# A nanobody against a clostridial sigma-70 region 4 protein

The target, an RNA polymerase sigma-70 region 4 domain-containing protein from Clostridium: MNYSEVKNMLYNYKYLKIKLNDINLILNSNIDIGIDKEKLRSIKPIIENKLQIINNAIDVLDPKEKELVDYIFFNKGKNRHFAIKNNIDESTVGRRKRKIINKLTTLITQ

The starting nanobody, numbered sequentially along its chain: QVQLQESGGGLVQAGGSLRLSCTASGRTFFANRMGWFRQAPGKEREFVATVNWFSGSTDYADSVKGRFTISRDNAKNTVYLQMNSLKPEDTAVYYCAASEGFYARRVENYDYWGQGTQVTVSS

Here is the predicted structure of the unmutated complex.
Amino acid sequence: MNYSEVKNMLYNYKYLKIKLNDINLILNSNIDIGIDKEKLRSIKPIIENKLQIINNAIDVLDPKEKELVDYIFFNKGKNRHFAIKNNIDESTVGRRKRKIINKLTTLITQ
Amino acid sequence: QVQLQESGGGLVQAGGSLRLSCTASGRTFFANRMGWFRQAPGKEREFVATVNWFSGSTDYADSVKGRFTISRDNAKNTVYLQMNSLKPEDTAVYYCAASEGFYARRVENYDYWGQGTQVTVSS
């Protein structure tokens, strides 16, 4: 995964978890809702693998980096609000975001 | 929603041991971290320990390092807190908590909470 793909996964992390949960509900259901279950069975392991890879990489981050990931990427918090909360410049938040994405990209491509 | 139910609390003498359990039900798939907090009378709820649900990595409050061990059993949707060498200052209501995030030392980082189980350590 490249930088852009890692960034997108961070912002879409919660959405991917919701999607996987919905796939599991559909696959465990006997109700025919007009959905191609074989396509879902093929997509499921792809989503699971992506989530596992990013989970393991994020777990290596230090506590301050994890706090930024949770606030900014997962909860879509504003850079400005994070900067005020942490008594730092907004530009510092931008730099920390890029450093985290680069660090995660390196960890995942190993 | 995630529902959490603690068990294993009780009265124990100083130097003794207790094992707390927390069983999760509902949408447990969304939790990335599980943890334990405690609240003594007249004090704020404080962090005790946390475990990454998937990797098993752990973190502890300094006051419990070396005495308490957090673990999880994903097959049983259960988190454990093994408490050894208990002291009277460990007396508190212990709460299980679950978080959808990765940073999990503060109360506001946890989205779901159990009702608590009382631990009393007599001198």
């Amino acid at each position: 995964m490249n930088y852009s793909e890692v960034k997108n996964m961070l912002y879409n992390y919660k959405y991917l978890k919701i999607k996987l949960n919905d796939i599991n509900l559909i696959l465990n259901s006997n109700i025919d809702i007009g959905i191609d279950k074989e396509k879902l069975r093929s997509i499921k392991p792809i989503i699971e693998n992506k989530l596992q890879i990013i989970n393991n990489a994020i777990d290596v981050l230090d506590p301050k980096e994890k706090e930024l990931v949770d606030y900014i990427f997962f909860n879509k918090g504003k850079n400005r609000h994070f900067a005020i909360k942490n008594n730092i410049d907004e530009s510092t938040v931008g730099r920390r975001k890029r450093k985290i994405i680069n660090k995660l990209t390196t960890l995942i491509t190993q | 929603q995630v529902q959490l139910q603690e068990s294993g609390g009780g009265l124990v003498q100083a130097g003794g041991s207790l094992r707390l359990s927390c069983t999760a039900s509902g949408r447990t798939f969304f939790a990335n971290r599980m943890g334990w907090f405690r609240q003594a009378p007249g004090k704020e709820r404080e962090f005790v320990a946390t475990v990454n649900w998937f990797s098993g990595s752990t973190d502890y409050a300094d006051s419990v390092k070396g005495r308490f061990t957090i673990s999880r059993d994903n097959a049983k949707n259960t988190v454990y807190l093994q408490m050894n060498s208990l002291k009277p200052e460990d007396t508190a209501v212990y709460y299980c908590a679950a978080s959808e995030g990765f940073y999990a030392r503060r109360v506001e980082n946890y989205d779901y909470w159990g009702q608590g189980t009382q631990v009393t350590v007599s001198s």

The site was a helical surface of the target, mixing hydrophobic residues (Tyr13, Ile18, Ile58, Phe74) with polar and charged ones (Lys17, Asn55, Asp59, Glu67, Asp70). All structures and changes in binding described here were computed, not measured. The starting nanobody, the first parent sequence, had no reliable placement on the target.

## The three binding loops

Phe54→Leu/Arg106→Gly left predicted binding about the same. The variant shrank a CDR2 side chain and removed a CDR3 charge, but it found no dependable pose and was set aside.

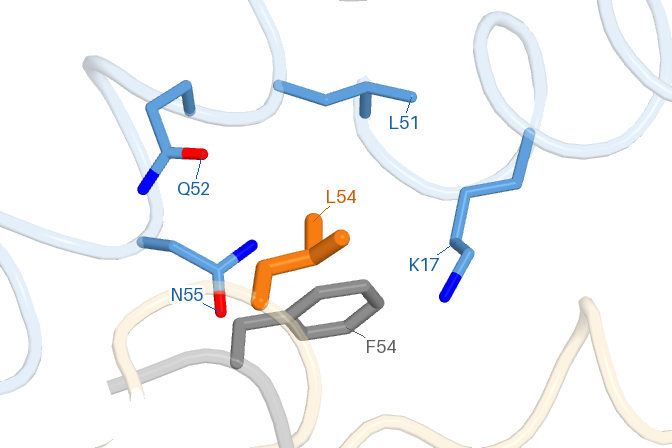
Phe54→Leu with target Lys17, Leu51, Gln52 and Asn55; old side chains are gray, new ones orange and target residues blue. Only one of the repeated predictions is pictured each time, with dashes for its possible hydrogen bonds; the text counts only contacts that most of the models share.

When Phe29→Ser/Ala31→Asn/Asn32→Gly entered CDR1, predicted affinity fell. Losing a ring and gaining a flexible glycine may have loosened the loop, though no trustworthy contacts supported this.

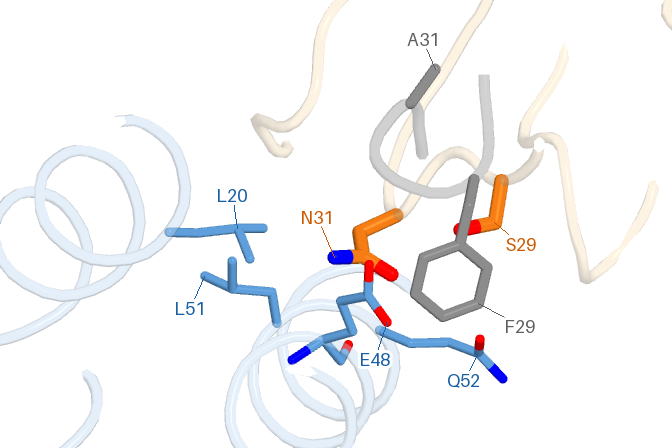
Phe29→Ser/Ala31→Asn with target Leu20, Glu48, Leu51 and Gln52, the old binder overlaid on the new pose.

Phe102→Trp/Tyr103→Ile/Arg106→Tyr was computed to be unfavorable. CDR3 exchanged a charge for a ring and reshaped two others, while its placement stayed uncertain.

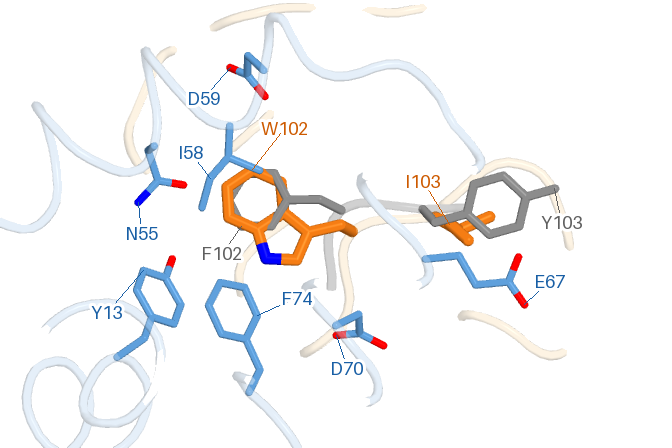
Phe102→Trp/Tyr103→Ile with target Tyr13, Ile58, Glu67, Asp70 and Phe74.

With Phe30→Thr/Asn32→Val/Arg33→Tyr, the binder was predicted to underperform the parent sequence. CDR1 lost an amide and a positive charge, again without a settled interface to explain the result.

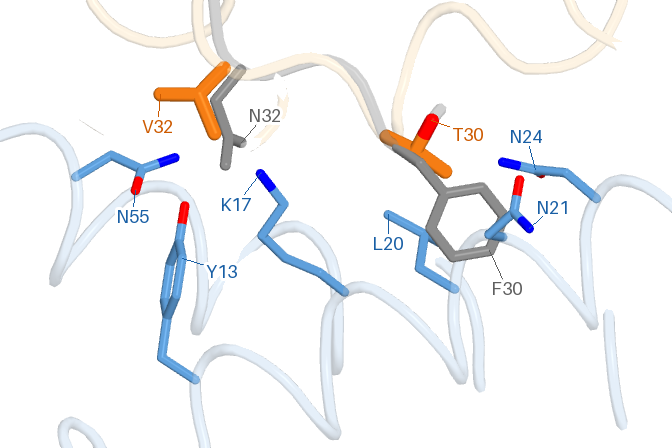
Phe30→Thr/Asn32→Val with target Tyr13, Lys17 and Asn21, the old binder overlaid on the new pose.

## CDR1 and the CDR2 turn

The variant Arg27→Tyr/Ser57→Arg/Arg106→His probably bound less well, by prediction. It removed arginines from CDR1 and CDR3 and added one to CDR2, with no reliable pose resulting.

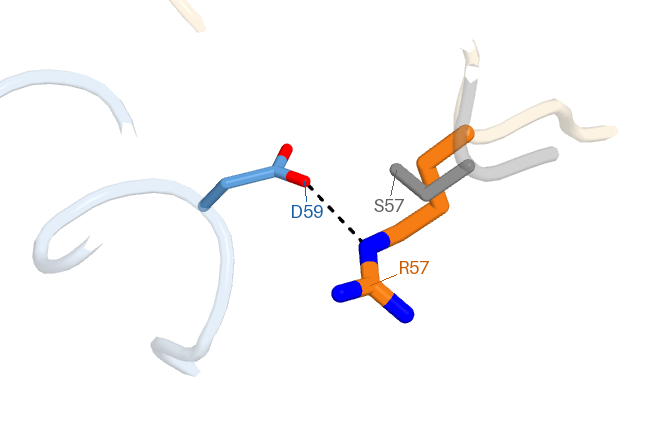
Ser57→Arg with target Asp59.

Modelling of Phe29→Met/Ser57→Arg gave roughly unaltered binding. A flexible hydrophobic chain in CDR1 and an extra CDR2 charge left the docking unresolved.

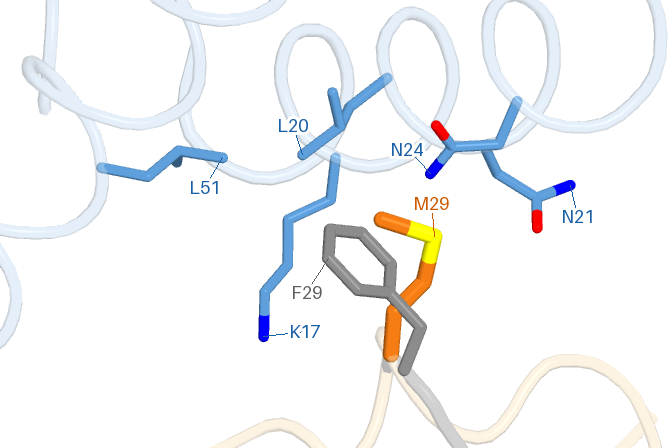
Phe29→Met with target Lys17, Leu20, Asn21 and Leu51.

On introducing Asn32→Phe/Arg106→Gln, computed affinity dropped. The pose remained doubtful, although every variant that replaced binder Asn32 had now fared worse, always alongside other substitutions.

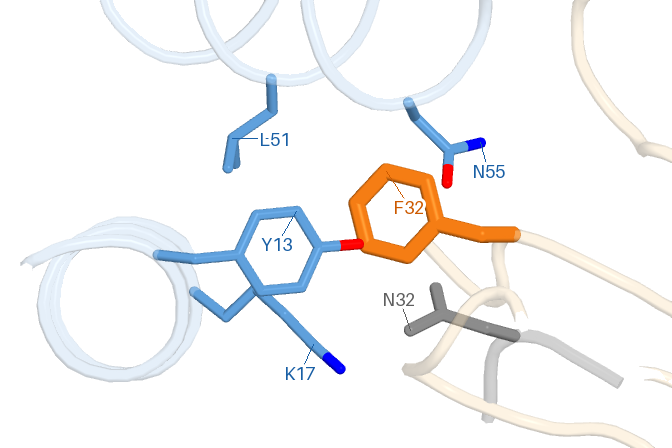
Asn32→Phe with target Tyr13, Lys17, Leu51 and Asn55.

For Asn52→Val/Ser57→Glu/Gly101→Asn, the predicted effect was adverse. CDR2 lost an amide and gained an acid, and CDR3 lost a glycine. No credible contacts emerged, and the starting sequence remained the parent.

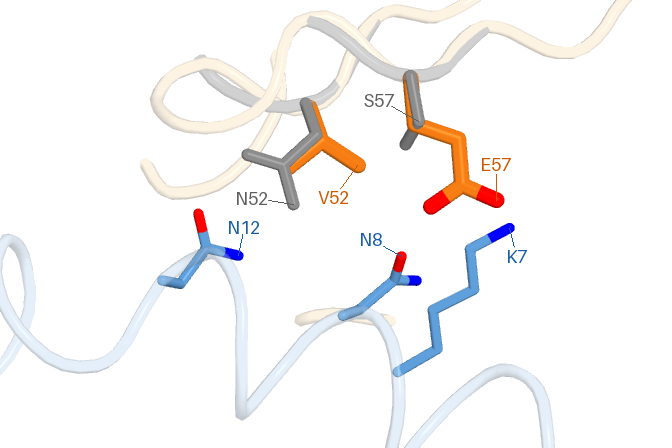
Asn52→Val/Ser57→Glu with target Lys7, Asn8 and Asn12, the old binder overlaid on the new pose.

Carrying Phe29→Tyr/Phe54→Ile, the binder was predicted to outbind the parent sequence by a wide margin. A well-defined complex appeared. In CDR1, Tyr29 lay against target Ile18 and Asn21 and made a backbone hydrogen bond to target Lys17. In CDR2, Ile54 rested on target Gln52 and Asn55.

A ring with a polar tip plausibly suited that partly polar patch, and a compact branched chain may have fitted the helix better than phenylalanine. Neither substitution was tested alone. Both were carried forward.

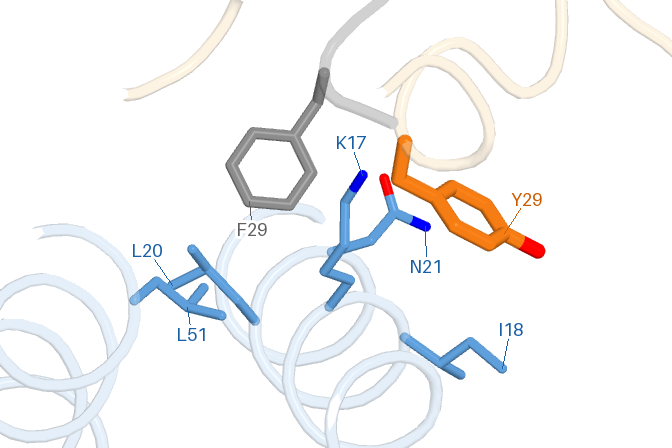
Phe29→Tyr with target Lys17, Ile18, Leu20 and Asn21.

## Around target Asp59 and Lys17

Ser55→Asp/Phe102→Gly was expected to bind far worse, and the defined pose was lost. Binder Ser55 had touched target Asn55 and hydrogen-bonded to target Asp59, which an aspartate would likely repel. Binder Phe102, in CDR3, had contacted target Tyr13, Asn55, Ile58, Lys66 and Phe74, with a backbone hydrogen bond to Asp70. Glycine had no side chain to fill that space, so either substitution could have been responsible.

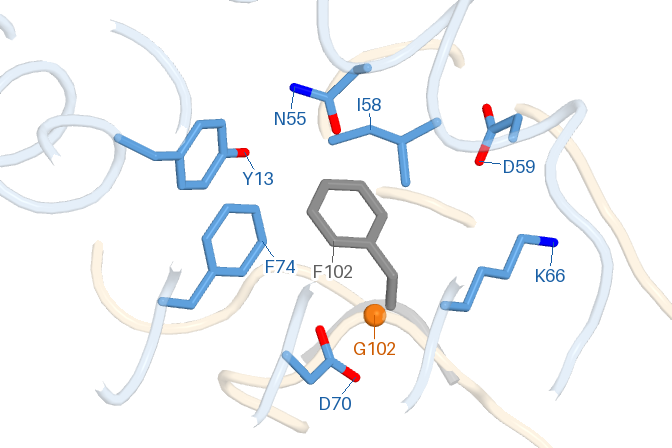
Phe102→Gly with target Tyr13, Ile58, Asp70 and Phe74, the variant overlaid on the earlier pose.

The calculation for Asn52→Arg/Ser55→Val/Ser57→Lys showed severely impaired binding, with no dependable pose. Binder Asn52 had hydrogen-bonded to target Asn55 and Asp59, and both serines had also met Asp59. Valine could not replace the hydroxyl of Ser55, and the long cations may have crowded a close-fitting network despite their complementary charge.

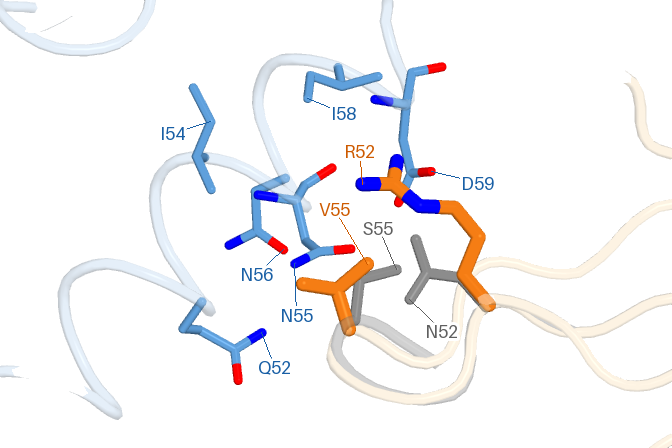
Asn52→Arg/Ser55→Val with target Gln52, Asn55 and Asp59, the variant overlaid on the earlier pose.

When Tyr29→Asp/Ala31→Glu was installed, predicted affinity fell steeply and the placement became uncertain. Both original residues had bonded to target Lys17 through their backbones. Acids might seem natural partners for a lysine, but aspartate could not reproduce the ring's packing on target Ile18, and neighboring carboxylates were probably costly to desolvate. The parent sequence was retained.

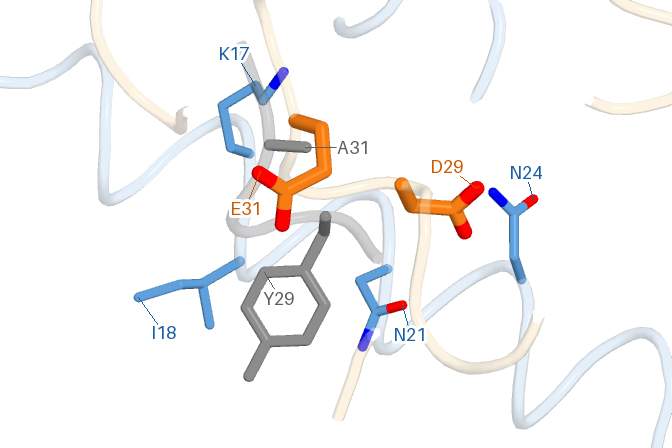
Tyr29→Asp/Ala31→Glu with target Lys17, Ile18 and Asn21.

## The flanks at target Glu67 and Ile18

Tyr103→Ala/Arg106→Lys/Asn109→Tyr, all in CDR3, was favorable in the prediction. Ala103 gave up the tyrosine's contacts with target Pro63 and Glu67 but kept its contact with Lys66 and its backbone hydrogen bond to Asp70. The salt bridge from binder Arg106 to target Glu67 disappeared, and Lys106 found no lasting partner. Tyr109 instead lay against Glu67, where Asn109 had made no stable contact.

The salt bridge was apparently dispensable in this combination, perhaps because exposed ion pairs compete with water. This variant became the parent sequence.

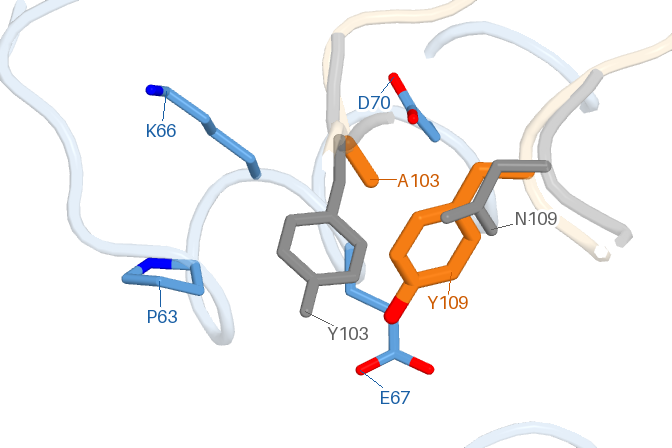
Tyr103→Ala/Asn109→Tyr with target Pro63, Lys66, Glu67 and Asp70.

With Phe30→Leu/Ala31→Ile/Trp53→Leu, the binder was predicted to surpass its parent. Phe30 had leaned on target Ile18, whereas Leu30 only grazed target Lys17. Ile31 preserved the backbone bond to Lys17, and position 53 made no persistent target contact before or after.

These local contacts did not explain the gain, but the loops may have settled differently. Binder Ile54 acquired a backbone hydrogen bond to target Gln52, and binder Ser55 packed against target Asn55. Less helpfully, binder Phe102 left target Lys66 and binder Arg33 approached that like charge. All three substitutions were kept.

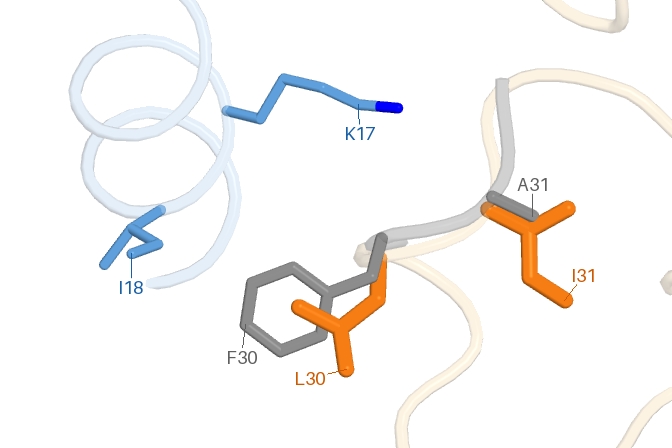
Phe30→Leu/Ala31→Ile with target Lys17 and Ile18.

## Binder position 57 and the CDR3 loop

Ser57→Arg/Val107→Ala/Asp111→Ala was expected to bind about as well as the parent sequence. Arg57 rested against target Asp59 as serine had, without forming a salt bridge, and neither CDR3 position held the target before or after. Elsewhere, binder Asn52 added packing on Asp59, binder Phe102 traded packing on target Val69 and Asp70 for target Asn55, and binder Glu108 neared the like-charged target Glu67. These shifts may have cancelled, and the variant was not adopted.

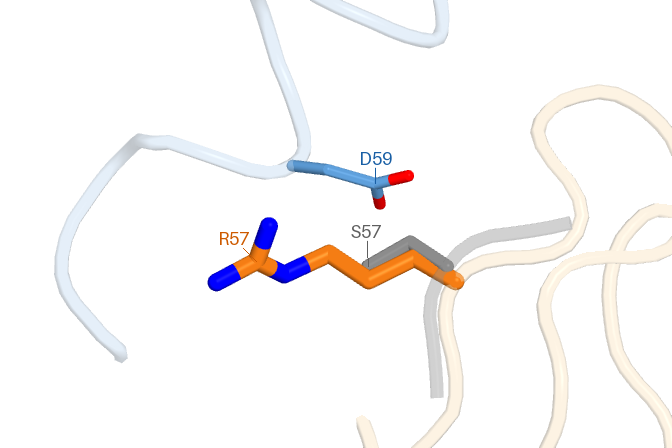
Ser57→Arg with target Asp59.

For Ser57→Asn/Phe102→Leu, modelled binding weakened. Asn57 gained a hydrogen bond to target Asp59. Leu102 kept the backbone bond to target Asp70 and its packing on Ile58, Val69 and Asp70, and it reached Lys66 and Phe74, but it lost Tyr13.

Three other links broke: binder Ile31 to target Lys17, binder Asn52 to target Asn55, and the salt bridge from binder Arg33 to target Asp59. The new contacts seemingly came at the expense of the wider network, so the parent stood.

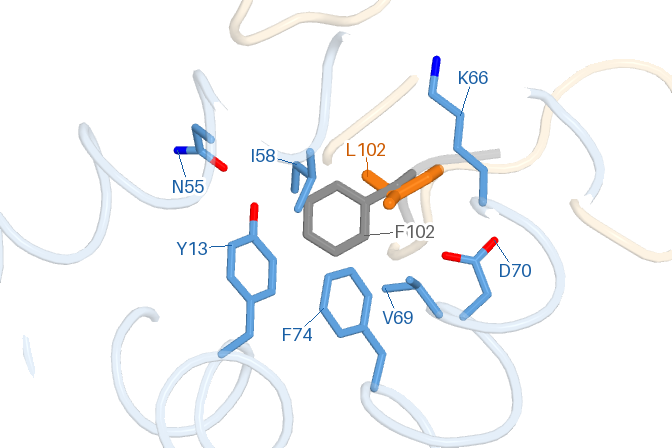
Phe102→Leu with target Tyr13, Ile58, Val69, Asp70 and Phe74.

## The assembled interface

The best design combined Phe29→Tyr/Phe54→Ile, Tyr103→Ala/Arg106→Lys/Asn109→Tyr and Phe30→Leu/Ala31→Ile/Trp53→Leu. It had a well-defined pose and was predicted to bind far better than the start.

Its sequence: QVQLQESGGGLVQAGGSLRLSCTASGRTYLINRMGWFRQAPGKEREFVATVNLISGSTDYADSVKGRFTISRDNAKNTVYLQMNSLKPEDTAVYYCAASEGFAARKVEYYDYWGQGTQVTVSS

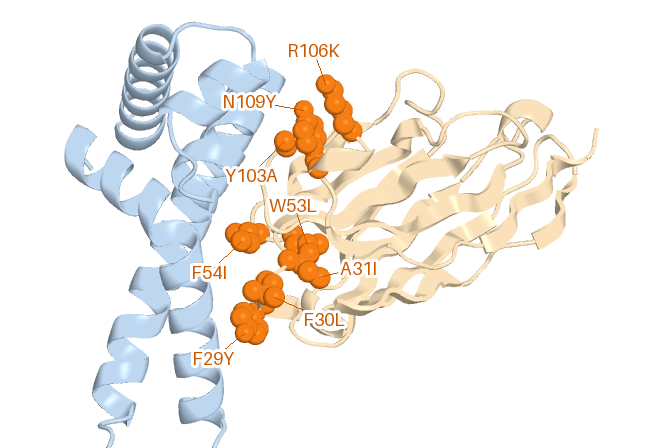
The final complex, with the target pale blue, the binder pale orange and side chains that differ from the start as orange spheres.

The predictions favored an interface shared among all three loops, although grouped substitutions left individual contributions uncertain. In CDR1, they favored tyrosine at 29 against target Ile18 and Asn21, backbone bonds from 29 and 31 to target Lys17, and an amide at 32 bonding to target Tyr13 and Lys17. Binder Arg33 supplied a salt bridge to target Asp59.

In CDR2, they favored the short polar Asn52 and Ser55 as partners for that same aspartate, with branched Ile54 against target Asn55. In CDR3, they favored phenylalanine at 102 among target Tyr13, Ile58 and Val69, backbone bonds from 102 and 103 to target Asp70, and tyrosine at 109 on target Glu67. Alanine sufficed at 103.

The combinations to avoid, on these predictions, put acids at binder positions 29, 31 or 55, replaced the polar donors at 52 and 55 with long cations or hydrophobes, or removed the ring at 102.